# Edits to a minibinder for a Burkholderiales DUF1488 protein

A tryptophan on a β-strand is the most distinctive residue of this site on the DUF1488 domain-containing protein from Burkholderiales. The site also includes small strand residues, several arginines, and a loop bearing isoleucine, proline and methionine.

Target sequence: MPQPAFWHDDSGSVRFWVMVDGNAVGASVSRQTLHHRFMPGRTDDDQPLATYTAHADLLHDAVRRRVATGSIEPVMLREHDLPQPPR

Starting minibinder, 91 residues: LNIGDVKKALAEVRALLAKKDKTKDEMQAMLRKAAVLFEKNNLGQPENEDGHFAYTSIYDLKDDPDATVDELVETLGGVRNALEKVIAAAQ

Predicted complex (target, then binder):
């Protein structure tokens, strides 16, 4: 079983794992990327692990797309990997 | 593992991160140096989890003309963290 997602304070990112073709693929997404994509214009309390949890399926799909296009692992998700959420 | 080279690189990364007017070119040049260091010293291997994550970030951004300042700063922070962990483990 892959490790559950967690907040990695030293890098300022959420680290998580996605099963792709039977393999656990490590991935990360920064607080800033989560904020810009899912909480734009906000300066309120930022809870990146909660934001990750609320959008986990979308983040996992983005990791799968990156793997399918040949990205090396672990995958660092960038803003352009993520669709803007609906209003 | 050349710990002296790791310590030297850490000092350079810390200095760049502290710089108020750093440019994207300066940050990408540092990432290119970090890539060489990681390759020479096997710092990106899976058993070094922080280095493993940092290495992918270095590779993605070091030559990307569309990398943003925010992405480069975040990646340099990850490099700093990974190098700090290497030094701590060597003590």
């Amino acid at each position: 079983m892959p490790q559950p997602a967690f907040w990695h304070d030293d890098s300022g990112s959420v680290r998580f794992w996605v099963m792709v073709d039977g393999n656990a693929v490590g991935a990360s997404v920064s607080r800033q990327t989560l904020h810009h994509r899912f909480m734009p214009g906000r300066t309120d309390d930022d809870q990146p692990l909660a934001t990750y949890t609320a959008h986990a399926d979308l983040l996992h799909d983005a990791v799968r797309r990156r793997v399918a296009t040949g990205s090396i692992e672990p995958v660092m998700l960038r803003e352009h990997d993520l669709p803007q959420p609906p209003r | 593992l050349n710990i002296g080279d790791v310590k030297k690189a850490l000092a350079e990364v810390r200095a760049l991160l502290a710089k108020k007017d750093k440019t994207k070119d300066e940050m990408q040049a540092m990432l290119r140096k970090a890539a060489v260091l990681f390759e020479k010293n096997n710092l990106g291997q899976p058993e070094n989890e922080d280095g493993h994550f940092a290495y992918t970030s270095i590779y993605d951004l070091k030559d990307d003309p569309d990398a943003t300042v925010d992405e480069l700063v975040e990646t340099l922070g990850g490099v700093r963290n990974a190098l700090e962990k290497v030094i701590a483990a060597a003590q």

The binder meets the target through its third and fourth helices and the loop between them. Each mutant is made from the current lead, the best design so far, and ranked against it. However plausible they look, all structures and binding effects here are computed, not measured.

## Thr56Trp and Gly77Arg

Q: What happens with Thr56Trp in helix 3 and Gly77Arg in helix 4?

A: The pair is predicted to diminish binding greatly. Binder Thr56 rests against target Ile72 and Pro74 and hydrogen-bonds to the backbone of Glu73 and Pro74, while binder Gly77 only grazes target Asp10. Either larger side chain may crowd the interface, but the mutant cannot be placed reliably, so its contacts are unknown. The starting design remains the current lead.

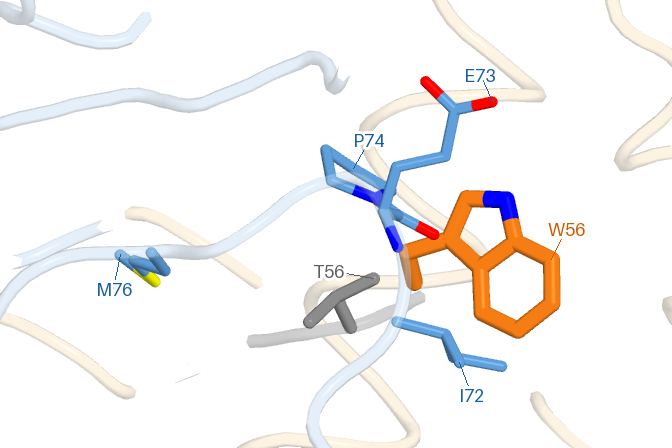
Thr56Trp, with the old side chain gray, the new one orange, and target Ile72, Glu73, Pro74 and Met76 blue. Throughout, dashed lines are the polar contacts of just the one model drawn; the text follows the consensus of the predictions, so the two can differ.

## Glu49His and Asp50Arg

Q: How do Glu49His and Asp50Arg, neighbors in helix 3, fare?

A: They are strongly disfavored by the calculation and are dropped. Both original acids form salt bridges with target Arg15, and binder Asp50 also hydrogen-bonds to target His8. No dependable complex emerges, plausibly because the edits remove both negative charges and bring a positive one near the target's arginine.

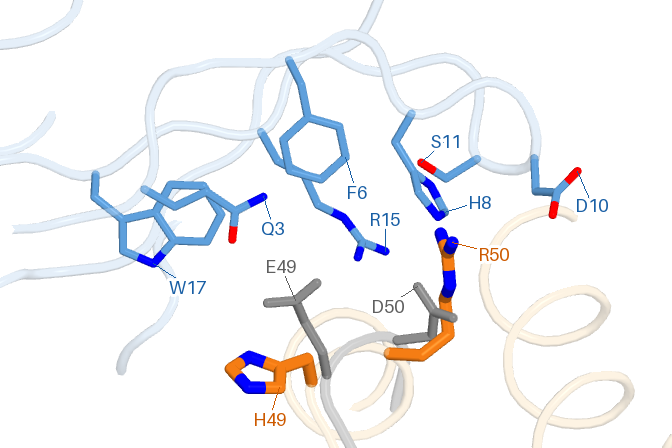
Glu49His and Asp50Arg overlaid on the lead's pose, near target His8, Arg15 and Trp17.

## Phe53Ser and Arg80Asn

Q: What follows from Phe53Ser in helix 3 and Arg80Asn in helix 4?

A: This mutant is a far poorer predicted binder, so the lead stands. Binder Phe53 lies across target Arg15, Trp17, Gly26, Ala27, Ser28 and Pro74, whereas binder Arg80 just brushes target Asp10. The new arrangement is uncertain, but a small, polar serine probably cannot cover the surface that the ring does.

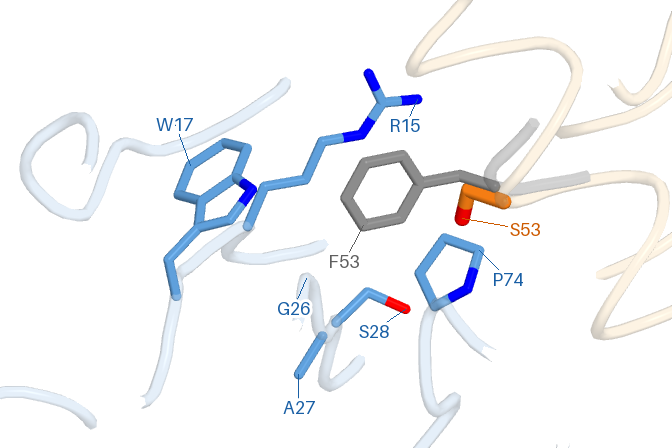
Phe53Ser overlaid on the lead's pose, with target Arg15, Trp17 and Pro74.

## Asp70Thr and Glu71Tyr

Q: How does the design respond to Asp70Thr and Glu71Tyr in helix 4?

A: Predicted binding falls sharply, and neither edit is kept. Binder Asp70 touches and hydrogen-bonds to target Gln32, and binder Glu71 forms a salt bridge with target Arg78. Neutral tyrosine cannot reproduce that charge pairing, although without a trustworthy model of the mutant either edit could be responsible.

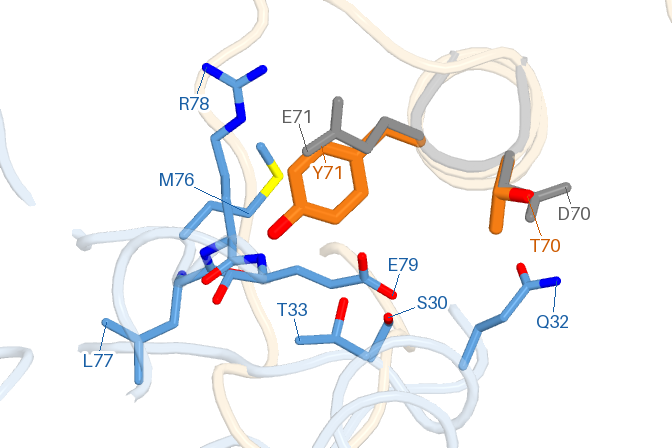
Asp70Thr and Glu71Tyr superimposed on the lead's pose, near target Gln32, Met76 and Arg78.

## Asp50Tyr and His52Val

Q: Where do the helix 3 edits Asp50Tyr and His52Val rank?

A: The calculation puts them far below the current lead. Tyrosine removes the charge that binder Asp50 offers target Arg15, and valine replaces a histidine ring that leans on target Pro74. Both changes could loosen the fit, but the new contacts cannot be established.

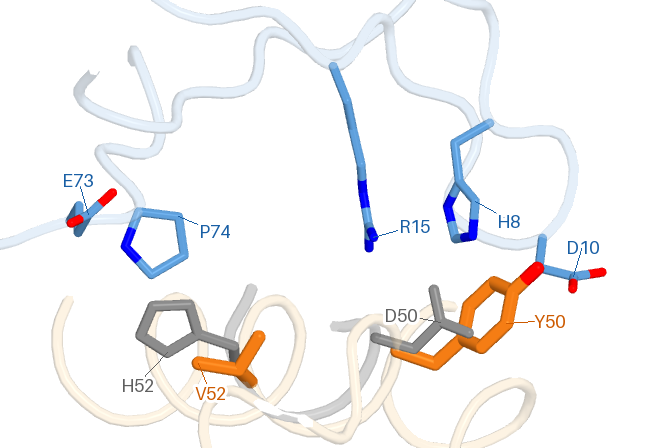
Asp50Tyr and His52Val, with target His8, Arg15 and Pro74.

## Phe53Glu and Glu71Gln

Q: What is the effect of Phe53Glu with Glu71Gln?

A: The combination is heavily disfavored by the calculation and is set aside. Its bound position is unresolved. Glutamate at binder position 53 would have to shed water to occupy the ring's place, which is usually costly. Glutamine at 71 keeps roughly the old shape but lacks the charge that attracts target Arg78.

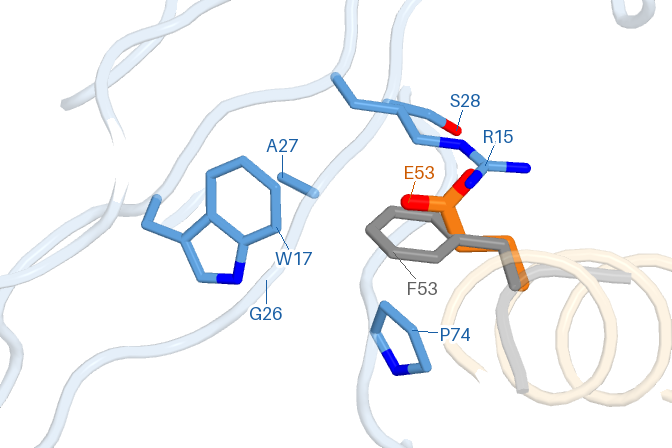
Phe53Glu overlaid on the lead's pose, beside target Arg15, Trp17 and Ala27.

## Phe53Gly and Ala67Gln

Q: What comes of pairing Phe53Gly with the loop edit Ala67Gln?

A: A much poorer predicted binder results, leaving the lead unchanged. Glycine offers no side chain to the target strands around Trp17, while binder Ala67 has only a glancing contact with target Arg78 to lose. The missing ring seems the likelier cause, and glycine may also destabilize helix 3, though no reliable complex confirms either idea.

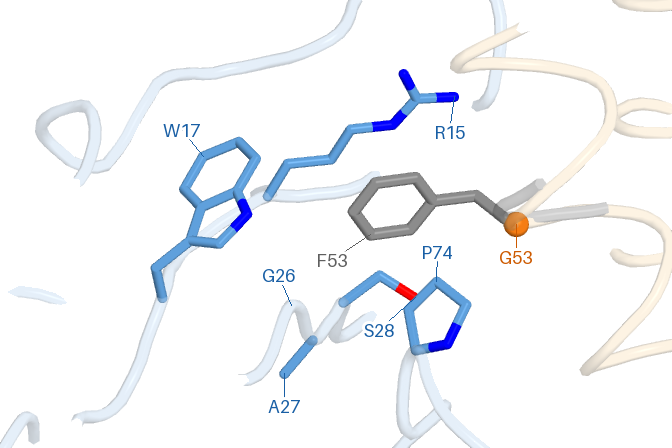
Phe53Gly superimposed on the lead's pose, facing target Trp17, Gly26, Ala27 and Ser28.

## Asp50Arg and Phe53Leu

Q: How do Asp50Arg and Phe53Leu perform together?

A: They are predicted to diminish binding severely and are discarded. Arginine reverses the charge facing target Arg15, and leucine, though hydrophobic, lacks the flat face of binder Phe53. With both edits present and the placement uncertain, this mutant does not show whether leucine alone is tolerated.

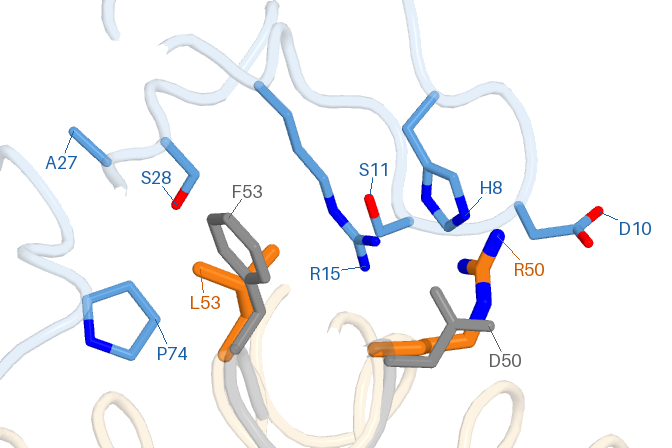
Asp50Arg and Phe53Leu overlaid on the lead's pose, near target His8, Arg15 and Pro74.

## Asp50His and His52Asn

Q: What does the calculation make of Asp50His and His52Asn?

A: It strongly disfavors them, so the current lead holds. No clear binding arrangement is found. Histidine can hydrogen-bond, as binder Asp50 does to target His8, but cannot supply a negative charge for target Arg15. Asparagine may also cover target Pro74 less well than binder His52 does.

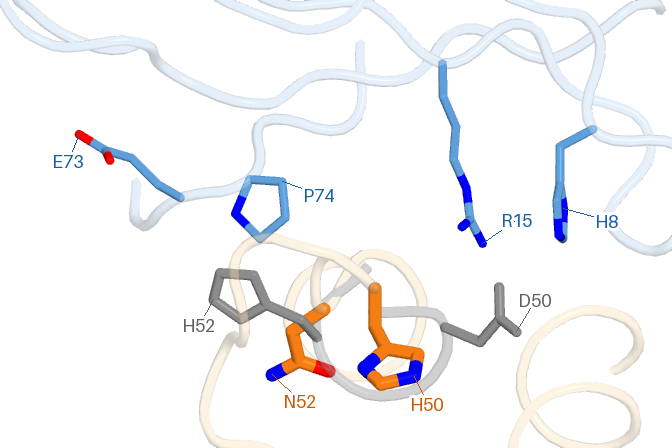
Asp50His and His52Asn laid over the lead's pose, with target His8, Arg15, Glu73 and Pro74.

## Glu49Val and Asp70Thr

Q: How does a mutant with Glu49Val and Asp70Thr compare?

A: It is a far poorer predicted binder and is not carried forward. The original acids engage target Arg15 and Gln32, respectively, and their replacements cannot be located with confidence. Valine and threonine both branch close to the backbone, which helices tend to dislike, so the cost may involve the binder's fold as well as its contacts.

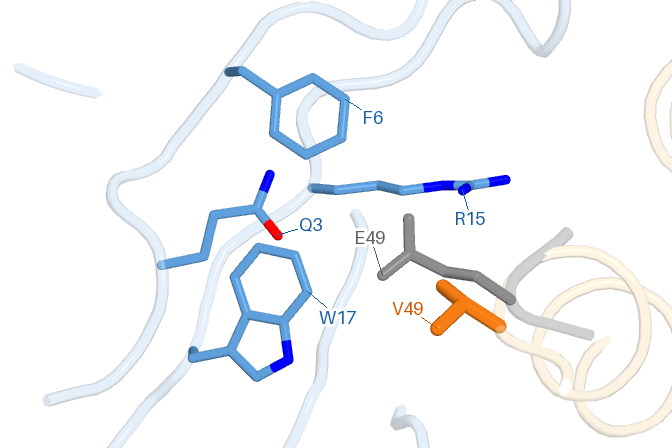
Glu49Val overlaid on the lead's pose, near target Phe6, Arg15 and Trp17.

## Glu71Asp and Lys85Gln

Q: What do Glu71Asp and Lys85Gln, both in helix 4, do?

A: They greatly diminish predicted binding, and the lead stays. Aspartate keeps the charge of binder Glu71 but is one carbon shorter, so it may fail to reach target Arg78. Binder Lys85 hardly meets target Asp10, yet its edit cannot be excluded as a cause, and the mutant's geometry is unsettled.

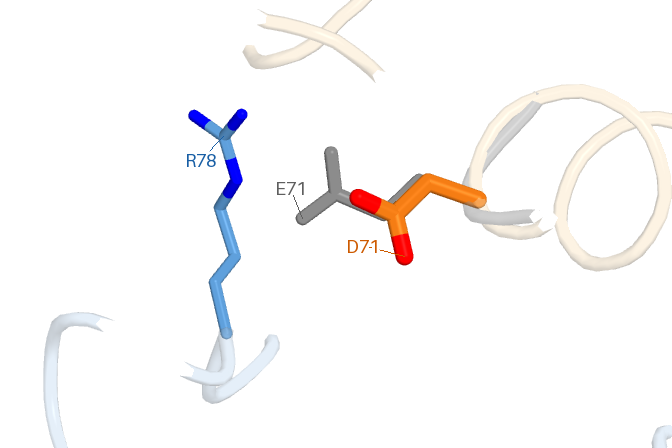
Glu71Asp superimposed on the lead's pose, beside target Arg78.

## Phe53Ser and Ser57Glu

Q: What results from Phe53Ser and Ser57Glu, a turn apart in helix 3?

A: The calculation disfavors the pair by a wide margin, and both are dropped. The ring that covers the target strands is gone, and a longer, charged side chain replaces binder Ser57 against hydrophobic target Met76. Either could explain why no convincing complex is obtained.

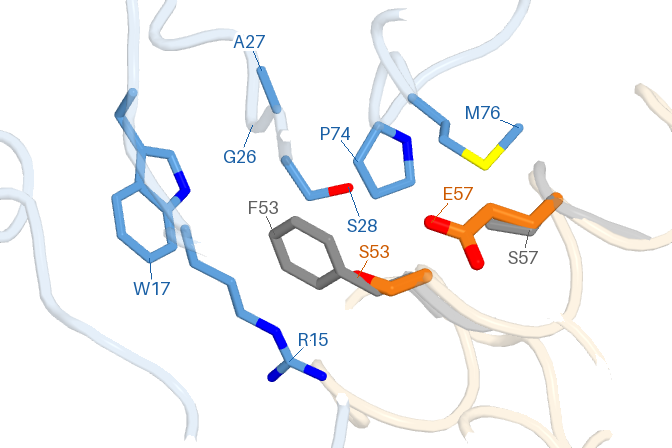
Phe53Ser and Ser57Glu overlaid on the lead's pose, with target Trp17, Pro74 and Met76.

## Phe53Asp and Gly77Tyr

Q: How does Phe53Asp fare alongside Gly77Tyr?

A: Predicted binding is much weaker than for the current lead. Short, charged aspartate is probably a poor substitute for a ring that touches target Trp17 and Pro74. Tyrosine adds bulk near target Asp10, but its effect cannot be read from so uncertain a structure.

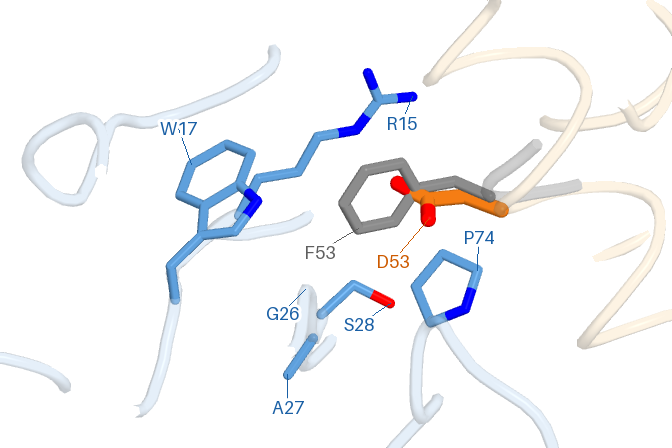
Phe53Asp laid over the lead's pose, near target Arg15, Trp17 and Pro74.

## Leu61Ser and Lys85Arg

Q: What happens with Leu61Ser in helix 3 and Lys85Arg in helix 4?

A: The mutant is strongly disfavored by the calculation, so the starting design still leads. Binder Leu61 nestles against target Met76 and Arg78, and serine would give up most of that nonpolar surface. This seems more consequential than exchanging positive residues at the interface's edge, though the new contacts are undetermined.

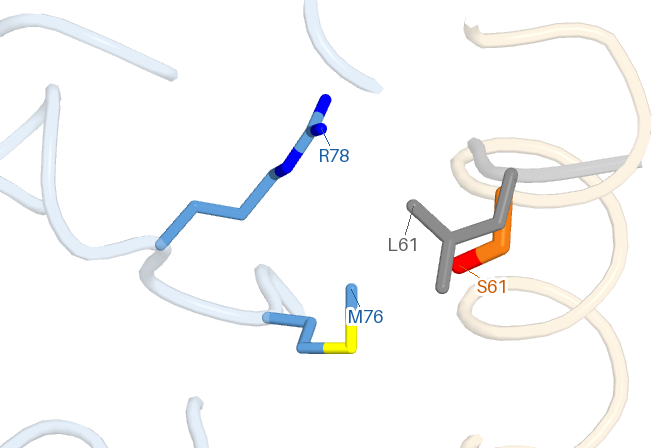
Leu61Ser overlaid on the lead's pose, with target Met76 and Arg78.

## Thr56Ser and Tyr59Ile

Q: Where do the helix 3 edits Thr56Ser and Tyr59Ile rank?

A: They are predicted to boost binding greatly, and this mutant becomes the current lead. Binder Ser56 still touches target Ile72 and Pro74 and keeps the hydrogen bond to the Pro74 backbone, losing the one to Glu73. Binder Ile59 meets target Ile72, as tyrosine did, and binder Glu71 now also lies against target Arg78.

Smaller side chains may let the helix settle more comfortably against the target loop. The contacts alone do not explain so large a gain, and neither edit can be credited separately.

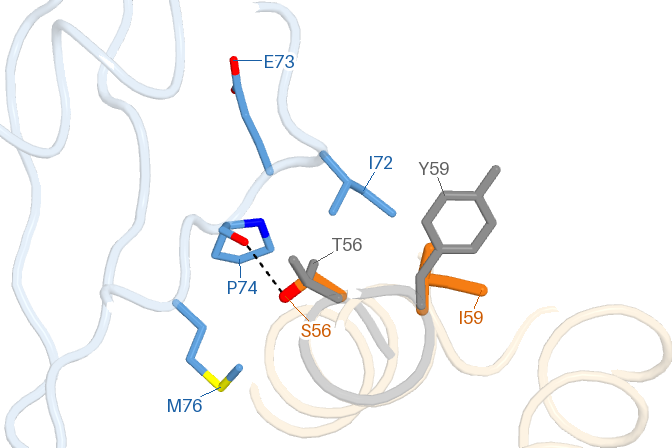
Thr56Ser and Tyr59Ile, with target Ile72, Glu73, Pro74 and Met76.

## Tyr55Phe and Asp60Lys

Q: What is the effect of adding Tyr55Phe and Asp60Lys in helix 3?

A: The result is a far poorer predicted binder, and neither edit is kept. Binder Tyr55 touches target Ile72, and binder Asp60 forms a salt bridge with target Arg66. Phenylalanine removes only a hydroxyl, whereas lysine reverses a charge, so repulsion is the more plausible cause. The mutant has no reliable placement to confirm this.

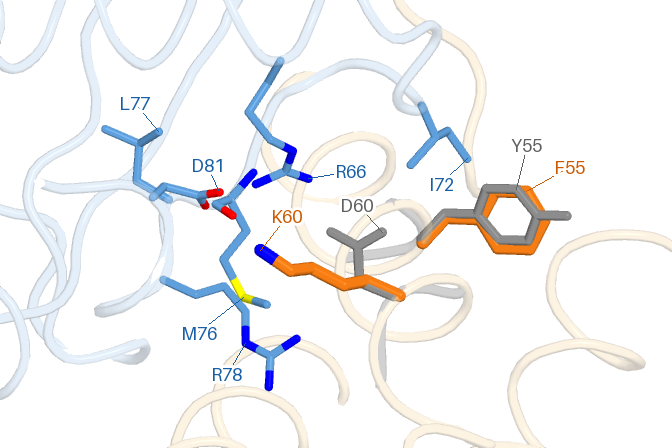
Tyr55Phe and Asp60Lys superimposed on the lead's pose, near target Arg66, Ile72 and Arg78.

## Glu49Leu and Phe53Ser

Q: How does the lead respond to Glu49Leu and Phe53Ser?

A: Predicted binding drops steeply, and the lead is unchanged. In this lead, binder Glu49 rests against target Trp17, while binder Phe53 still spans the target strands and Pro74. The new contacts are unclear, but the outcome matches every earlier mutant lacking that phenylalanine.

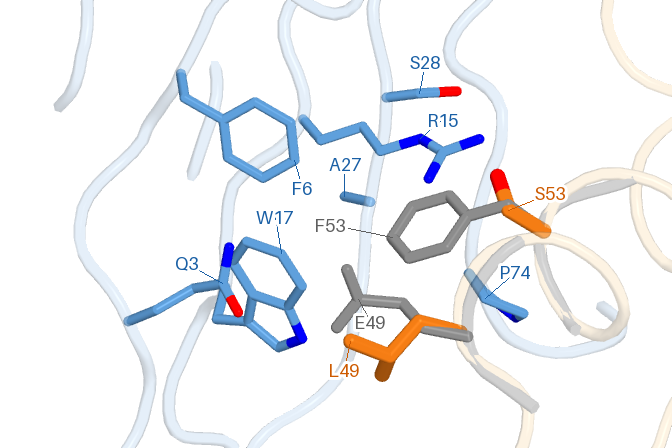
Glu49Leu and Phe53Ser overlaid on the lead's pose, with target Arg15, Trp17 and Pro74.

## Glu49Leu and Asp60Glu

Q: What comes of pairing Glu49Leu with Asp60Glu?

A: The pair is strongly favored by the calculation, and the mutant takes the lead. Binder Leu49 keeps the contact with target Trp17, now with a nonpolar side chain suited to the ring. Binder Glu60 retains the salt bridge to target Arg66, adds one to Arg78, and lies against Met76 and Arg78. Elsewhere, binder Glu71 gains contact with target Met76, and binder Tyr55 leaves target Ile72.

Glutamate's longer reach probably helps, although both edits may contribute. Since Leu49 is accommodated here, Phe53Ser is the likelier cause of the preceding mutant's decline.

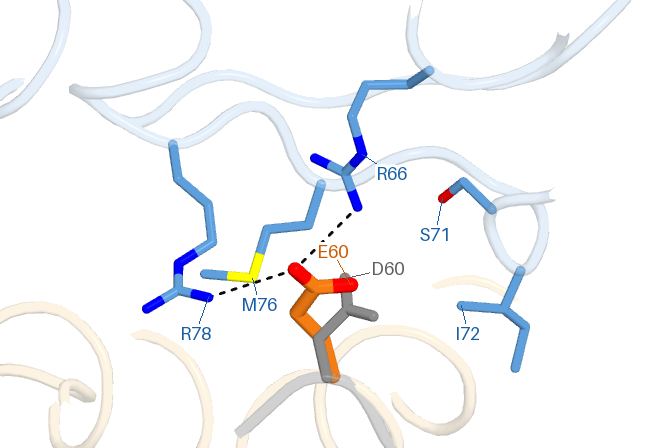
Asp60Glu, with target Arg66, Met76 and Arg78.

## What the target wants from a binder

The best design of the series carries Glu49Leu, Thr56Ser, Tyr59Ile and Asp60Glu. It is a far better predicted binder than the start, and its interface is modelled with confidence.

Final sequence: LNIGDVKKALAEVRALLAKKDKTKDEMQAMLRKAAVLFEKNNLGQPENLDGHFAYSSIIELKDDPDATVDELVETLGGVRNALEKVIAAAQ

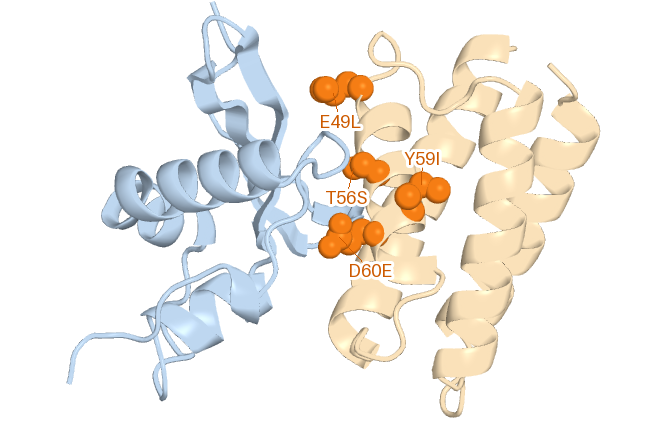
The final complex, with the target pale blue, the binder pale orange, and side chains that differ from the start as orange spheres.

The predictions favor a largely nonpolar face on helix 3, centered on binder Phe53 over the target strands and Pro74. Around it, binder Leu49 meets target Trp17, Ile59 meets target Ile72, and Leu61 meets target Met76. Binder His52 leans on target Pro74, and a small serine at 56 hydrogen-bonds to that proline's backbone.

They also favor acids that can reach the target's arginines: binder Asp50 for Arg15, Glu60 for Arg66 and Arg78, and Asp64 and Glu71 for Arg78. Polar contacts complete the modelled interface, with binder Asp70 against target Gln32, binder Arg80 paired with target Asp10, and binder Asn81 hydrogen-bonded to target His8 and Asp10.

The predictions disfavor mutants that replace binder Phe53 or Asp50, put positive charge at 50 or 60, shorten or neutralize Glu71, shrink Leu61 to serine, or place tryptophan at 56 or threonine at 70. Because every edit comes with a partner, these preferences are inferences, firmest at positions 53 and 50, where varied replacements all accompany much weaker predicted binding.